The target is a Fis family transcriptional regulator from Actinomycetes: MPSTLSDSDRTLLDFEARAPRSLGAKEESIRQELGLTPTRYYQRLNLLLESPDALAYAPQLVRRLRALRERG

The starting binder is a nanobody, numbered sequentially along its chain: QVQLVESGGGLVQPGGSLRLSCAASGFTISDYLMTWVRQAPGKGPEWIADIEDDEITFRDDSTKGRFTISRDNAKNTLYLQMTSLKPEDTALYYCTALPKKDPFGLLIKDYRGPGTQVTVSS

Backbone model:
Amino acid sequence: MPSTLSDSDRTLLDFEARAPRSLGAKEESIRQELGLTPTRYYQRLNLLLESPDALAYAPQLVRRLRALRERG
Amino acid sequence: QVQLVESGGGLVQPGGSLRLSCAASGFTISDYLMTWVRQAPGKGPEWIADIEDDEITFRDDSTKGRFTISRDNAKNTLYLQMTSLKPEDTALYYCTALPKKDPFGLLIKDYRGPGTQVTVSS
């Protein structure tokens, strides 16, 4: 299946995979490195979790994040 | 109970215009990041535009020139005004809502409506 992920989609997934454990540090890095508010970052991430292309790109990450959403 | 209900879709010819509405209940839309998303058959979902604290972002310039996002806080309703519609705009259009404040920093699922179909065909 050809990928439809944009460069920004891949950058966002790559960031999530390496994000700082500290919430404050993560939010600062989101603003500084991605130019997004944390709310926009999470909106973009939520949408990517529904993408088969995102699952193919980062399967362990996407599966983990989907499971975290389901647990609440 | 949280609910989002989209309306205003339909069949329109190329070059036409539509105004989509997303009526929200159970929460106040000004407290949320509100987003329009579309999904064409066989494709992943694509965010189009969002609004947070009156700051608007578009995913790309082609839709920015043809679409306008707005909200009416008194009616608790989000709008997408679409002009110069093209066949490639054919999709299910839905809105999502994500709270602006999450004191626990958890990844939470946004609220999502069932969508309204937009079909652009001659």

All structures and binding effects are computed, not measured, and experiments might disagree.

The first candidate, L33I+I108E, is strongly disfavored by the calculation. In the starting binder, L33 in CDR1 rests against target T39, R40 and Q43, and I108 in CDR3 makes a backbone hydrogen bond to target N46. The variant cannot be placed reliably, so its contacts offer no explanation, and the starting design remains the incumbent.

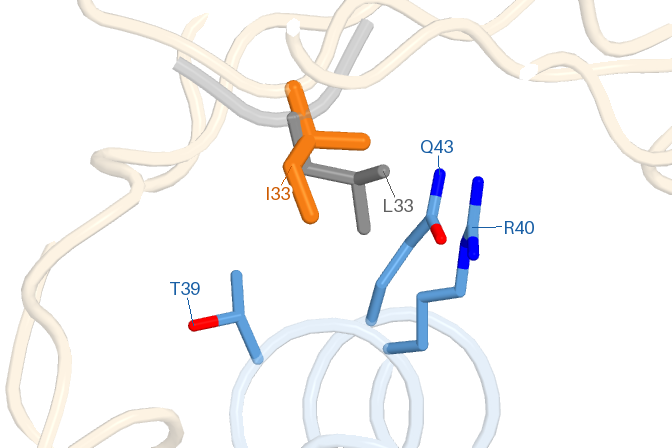
Close-up of L33I, with the old side chain in gray, the new one in orange, and target T39, R40 and Q43 in blue. These views use one predicted model apiece and draw its polar contacts as dashes; some don't hold up in repeat predictions, and the text doesn't count them.

K100S, in CDR3, leaves predicted binding about the same and is not retained. Serine makes the same backbone hydrogen bond to target T39 as lysine, suggesting that the long, charged side chain contributes little.

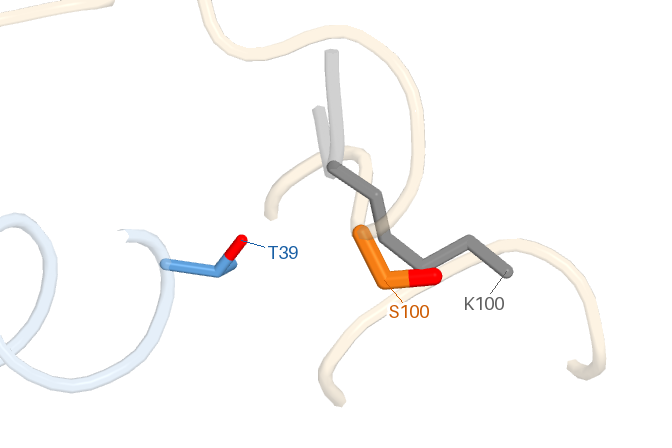
Close-up of K100S with target T39.

T57K, in CDR2, is predicted to improve binding and becomes the incumbent. Threonine hydrogen-bonds to target R40, whereas lysine lies against it, bringing positive charges together. Packing by lysine's hydrocarbon stem may offset the repulsion, but the contacts do not clearly explain the gain.

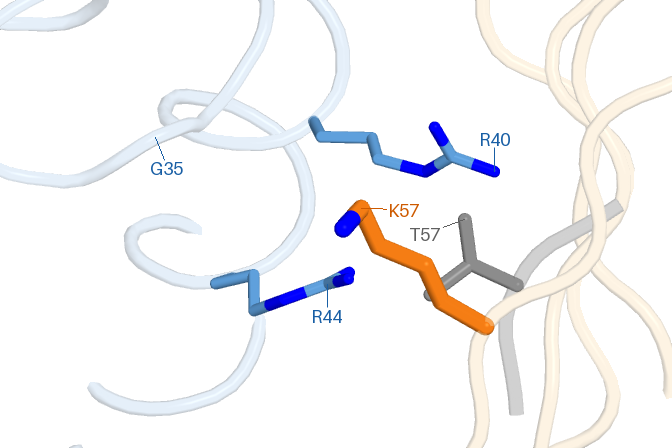
Close-up of T57K with target G35, R40 and R44.

The predicted effect of K100H+I108H is neutral, and the incumbent stands. Binder H100 turns a marginal contact with target T39 into a backbone hydrogen bond. I108, which now only grazes target N46, gives way to a histidine that just reaches target R69.

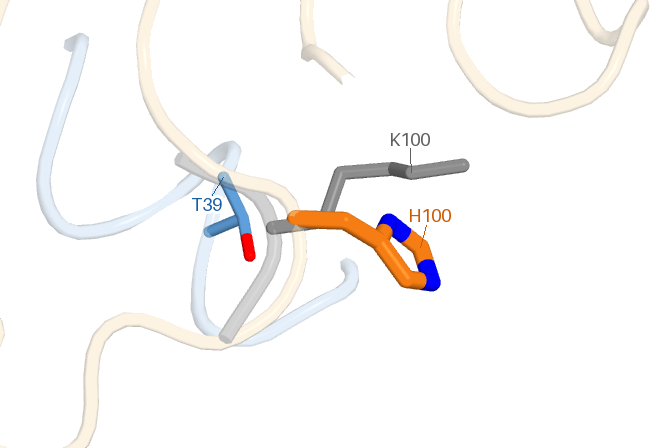
Close-up of K100H with target T39.

E52Y, in CDR2, is expected to hurt and is dropped. The glutamate packs against and hydrogen-bonds to target T37 while forming a salt bridge with R40. Tyrosine keeps only a glancing contact with R40, so losing this polar network probably explains the result.

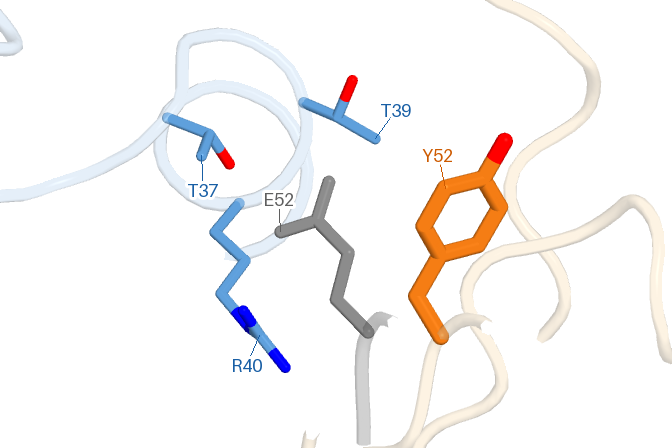
Close-up of E52Y with target T37, T39 and R40.

With E55Y+K57N, both in CDR2, the modelled interface deteriorates. Y55 keeps the backbone hydrogen bond to target R40 but not the salt bridge, N57 lies against R40 without lysine's charge, and binder E52 stops packing against target T37. The missing salt bridge is a plausible cause, though the pair does not isolate it.

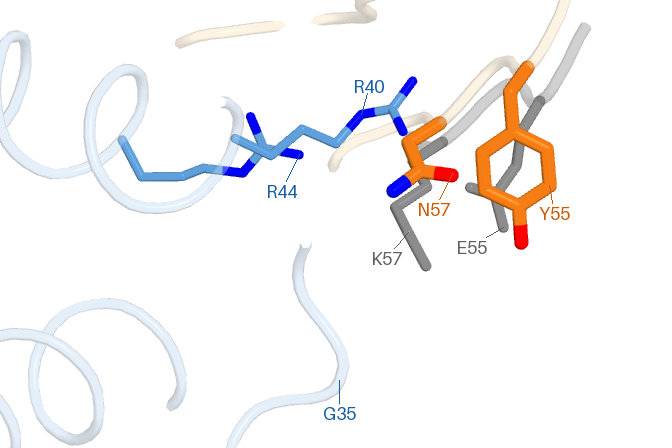
Close-up of E55Y+K57N with target G35, R40 and R44.

I108G is favored by the calculation and joins T57K in the incumbent. Where isoleucine only brushes target N46, glycine makes a backbone hydrogen bond to it. Its CDR3 neighbors also engage: D110 hydrogen-bonds to N46, and L106 gains a backbone hydrogen bond to N46 and packing against target Y42. Removing the side chain probably lets the loop settle against the target helix.

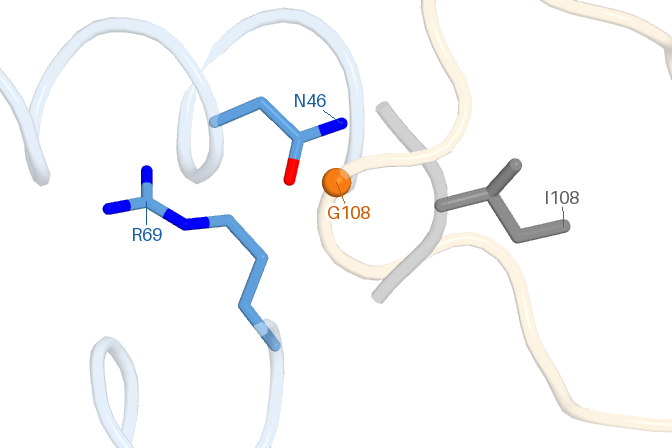
Close-up of I108G with target N46 and R69.

K57E+G108M is predicted to impair binding, so neither mutation is kept. Binder E57 forms salt bridges with target R40 and R44, and framework R112 gains one with target E50, but binder E55 loses its own with R40. M108 has no stable contact, and the hydrogen bonds from binder positions 108 and 110 to target N46 disappear. The added charge pairs apparently cannot compensate.

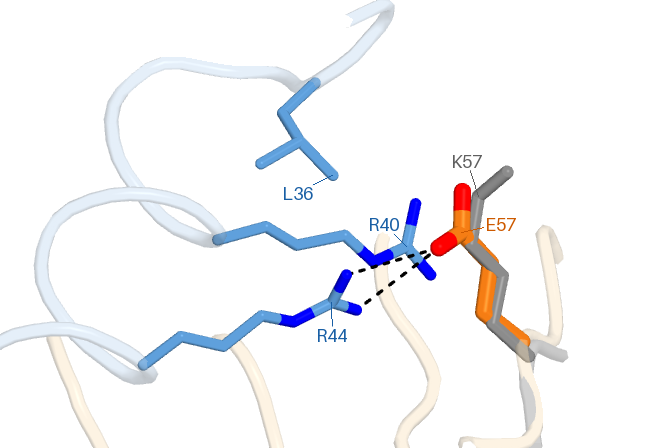
Close-up of K57E with target L36, R40 and R44.

For E55R+L107I, the predicted effect is negative. R55 retains the backbone hydrogen bond to target R40, but the charge reversal removes the salt bridge. In CDR3, L107 nestles against target L65, L68 and R69, while the β-branched isoleucine meets Y42 and R69 and leaves the leucines. Either loss could be responsible.

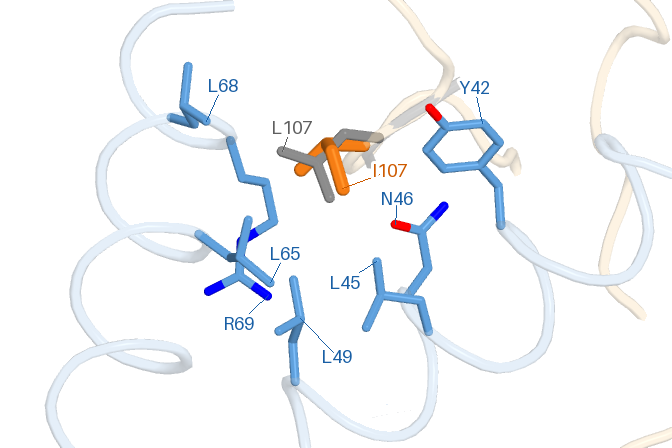
Close-up of L107I with target residues including Y42, L65, L68 and R69.

I51Q, in CDR2, makes no appreciable difference to the calculation and is set aside. Both side chains leave this position at the fringe of target R40, and new packing between binder E55 and R40 brings no evident benefit.

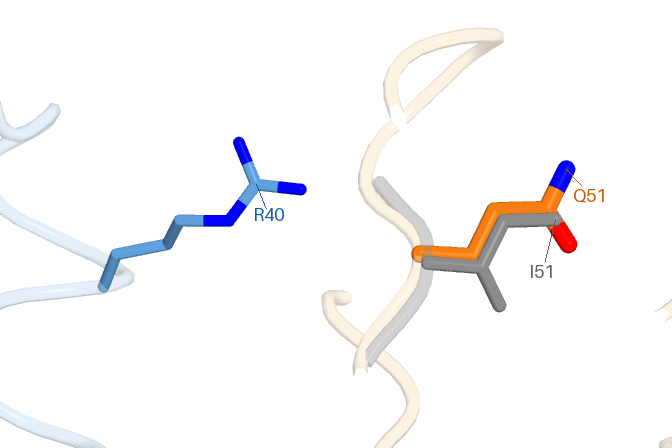
Close-up of I51Q with target R40.

L33F is expected neither to help nor to hurt, and leucine stays. Phenylalanine covers the same target residues, T39, R40 and Q43, so the site appears to accept a larger nonpolar group. Binder E52 and L106 gain contacts with target T39, and binder T96 a hydrogen bond to target Q43, without a net advantage.

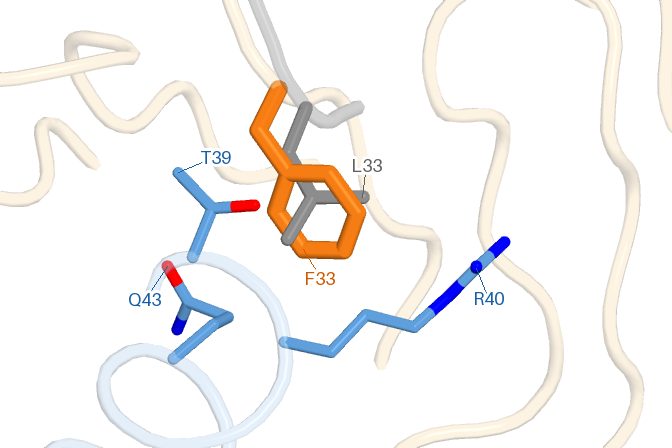
Close-up of L33F with target T39, R40 and Q43.

With D50P, in CDR2, the modelled interface deteriorates sharply. Aspartate sits against target R40 and forms salt bridges with R40 and R44, while proline holds no lasting contact. The binder shifts, its E52 loses the bonds to target T37 and R40, and its E55 loses the backbone hydrogen bond to R40. Both the missing charge and proline's backbone constraint may contribute.

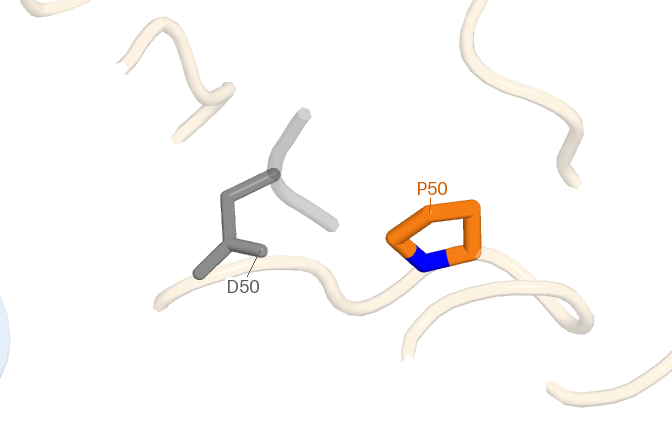
Close-up of D50P, with the incumbent superposed on the candidate's pose.

T35A+D110N has a large negative predicted effect. In CDR1, alanine gives up most of threonine's packing against target Q43. In CDR3, asparagine still touches target N46 but lacks aspartate's hydrogen bond. Both changes loosen contact with the same helix, and their shares cannot be separated.

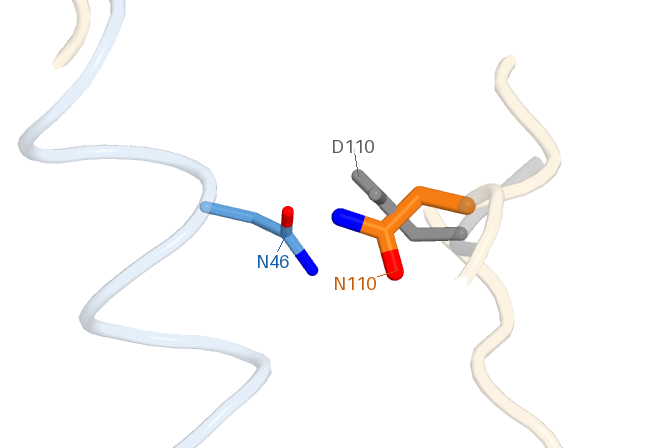
Close-up of D110N with target N46.

D50Y+E52N is predicted to impair binding severely. It removes acidic side chains that pair with target R40 and, in the case of D50, R44. No dependable binding geometry emerges, so lost charge complementarity is only an inference, although it fits the results for E52Y and D50P.

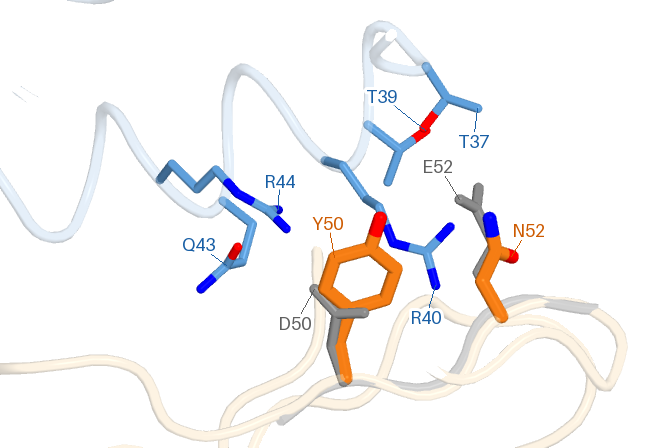
Close-up of D50Y+E52N superposed on the incumbent's pose, with target T37, T39, R40, Q43 and R44.

The calculation is indifferent to K100N, which is not carried forward. Lysine and asparagine both merely skim target T39, although binder L106 gains packing there. As with serine and histidine, the side chain at position 100 seems to matter little.

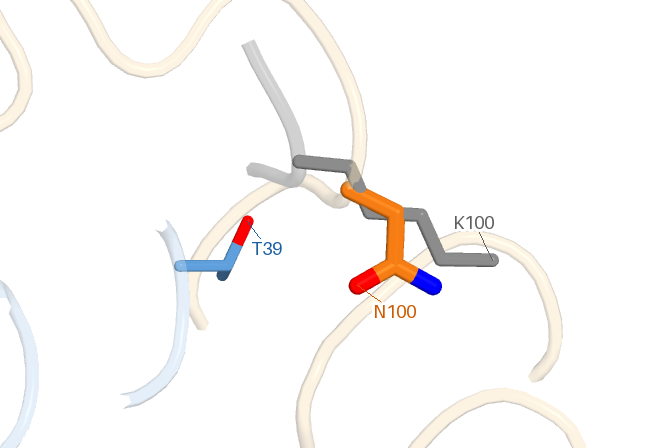
Close-up of K100N with target T39.

K57Q+L106Q has a positive predicted effect and, with G108 retained, becomes the incumbent. Q57 keeps the packing against target R40, sheds the like charge and hydrogen-bonds to R44. Q106 preserves leucine's contacts with target Y42 and N46 and adds a hydrogen bond to T39. Binder T96 and D110 now hydrogen-bond to target Q43, and D110 packs against it in place of binder T35. Glutamine's combination of a packing stem and a polar tip may suit both sites, but neither mutation can be credited alone.

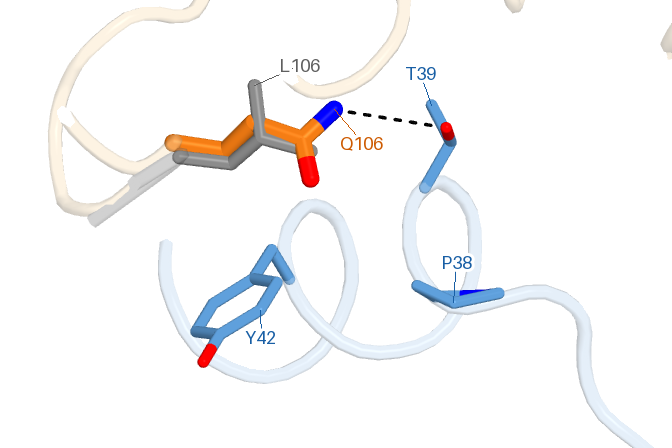
Close-up of L106Q with target P38, T39 and Y42.

L98E, in CDR3, is disfavored by the calculation. Leucine spans target T39, Y42 and Q43, whereas glutamate reaches only Q43, and binder Q106 loses its hydrogen bonds to T39 and N46. Despite gains elsewhere, including a salt bridge from binder R112 to target E50, a carboxylate seems a poor substitute for this nonpolar cover.

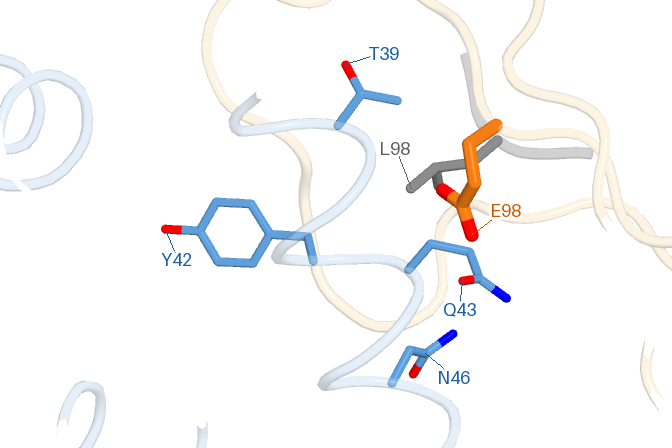
Close-up of L98E with target T39, Y42, Q43 and N46.

L33D is expected to hurt and is discarded. The shorter aspartate keeps contact with target T39 but loses R40 and Q43, forming no salt bridge. Hydrogen bonds from binder Q106 to T39 and from binder D110 to Q43 also disappear. Given that phenylalanine is tolerated, this position appears to need nonpolar bulk even beside an arginine.

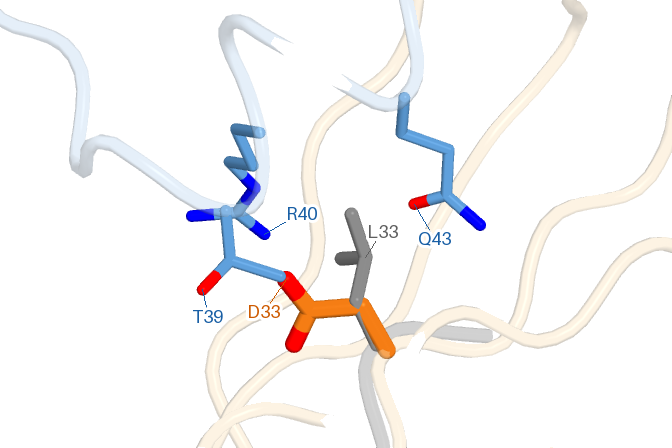
Close-up of L33D with target T39, R40 and Q43.

For L107S, the predicted effect is strongly negative. Leucine leans on target L68 and R69, while serine finds no consistent partner. Binder T96 and Q106 also lose their hydrogen bonds to the target, suggesting that the leucine anchors the surrounding CDR3 loop.

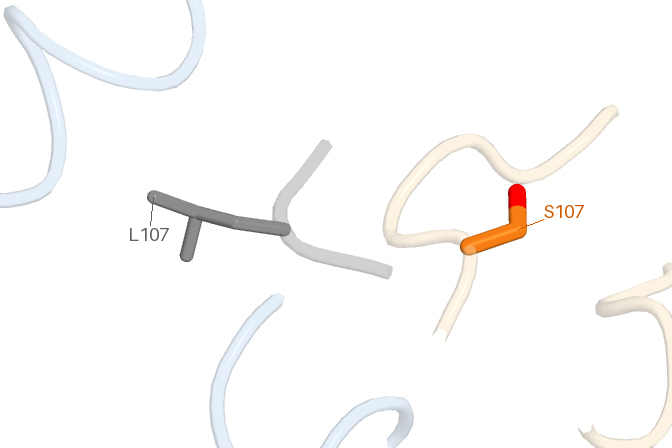
Close-up of L107S, with the incumbent superposed on the candidate's pose.

The best design overall is T57Q+L106Q+I108G relative to the start. Its interface is modelled with confidence, and it is predicted to bind far better than the starting nanobody.

Its sequence is: QVQLVESGGGLVQPGGSLRLSCAASGFTISDYLMTWVRQAPGKGPEWIADIEDDEIQFRDDSTKGRFTISRDNAKNTLYLQMTSLKPEDTALYYCTALPKKDPFGQLGKDYRGPGTQVTVSS

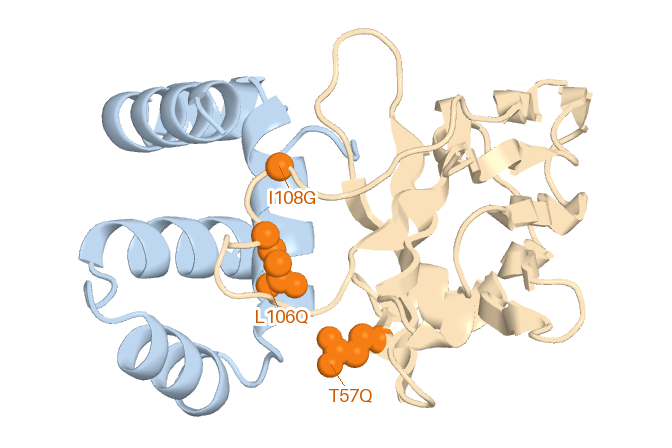
The whole final complex, with the target in pale blue, the binder in pale orange and the side chains that differ from the start as orange spheres.

Against this target, the predictions favor an acidic CDR2 facing target R40 and R44. Binder D50 and E52 have the clearest support, while the evidence for E55 comes only from paired mutations. Neutral glutamine serves at position 57, where a further acid is not shown to help.

They also favor nonpolar side chains over the target's T39 to Q43 stretch, with leucine or phenylalanine at binder position 33 and leucine at 98, and a leucine at 107 against target L68 and R69. Binder G108 appears to let CDR3 approach closely enough for Q106 and D110 to join it in a hydrogen-bond network with target T39, Q43 and N46. Framework V37, P45 and W47 cover target L47 but are untested, and binder positions 51 and 100 tolerate the substitutions tried. The changes to avoid, by these predictions, are removing the CDR2 acids, placing an acid at 33 or 98, restoring bulk at 108, and putting a small polar residue at 107.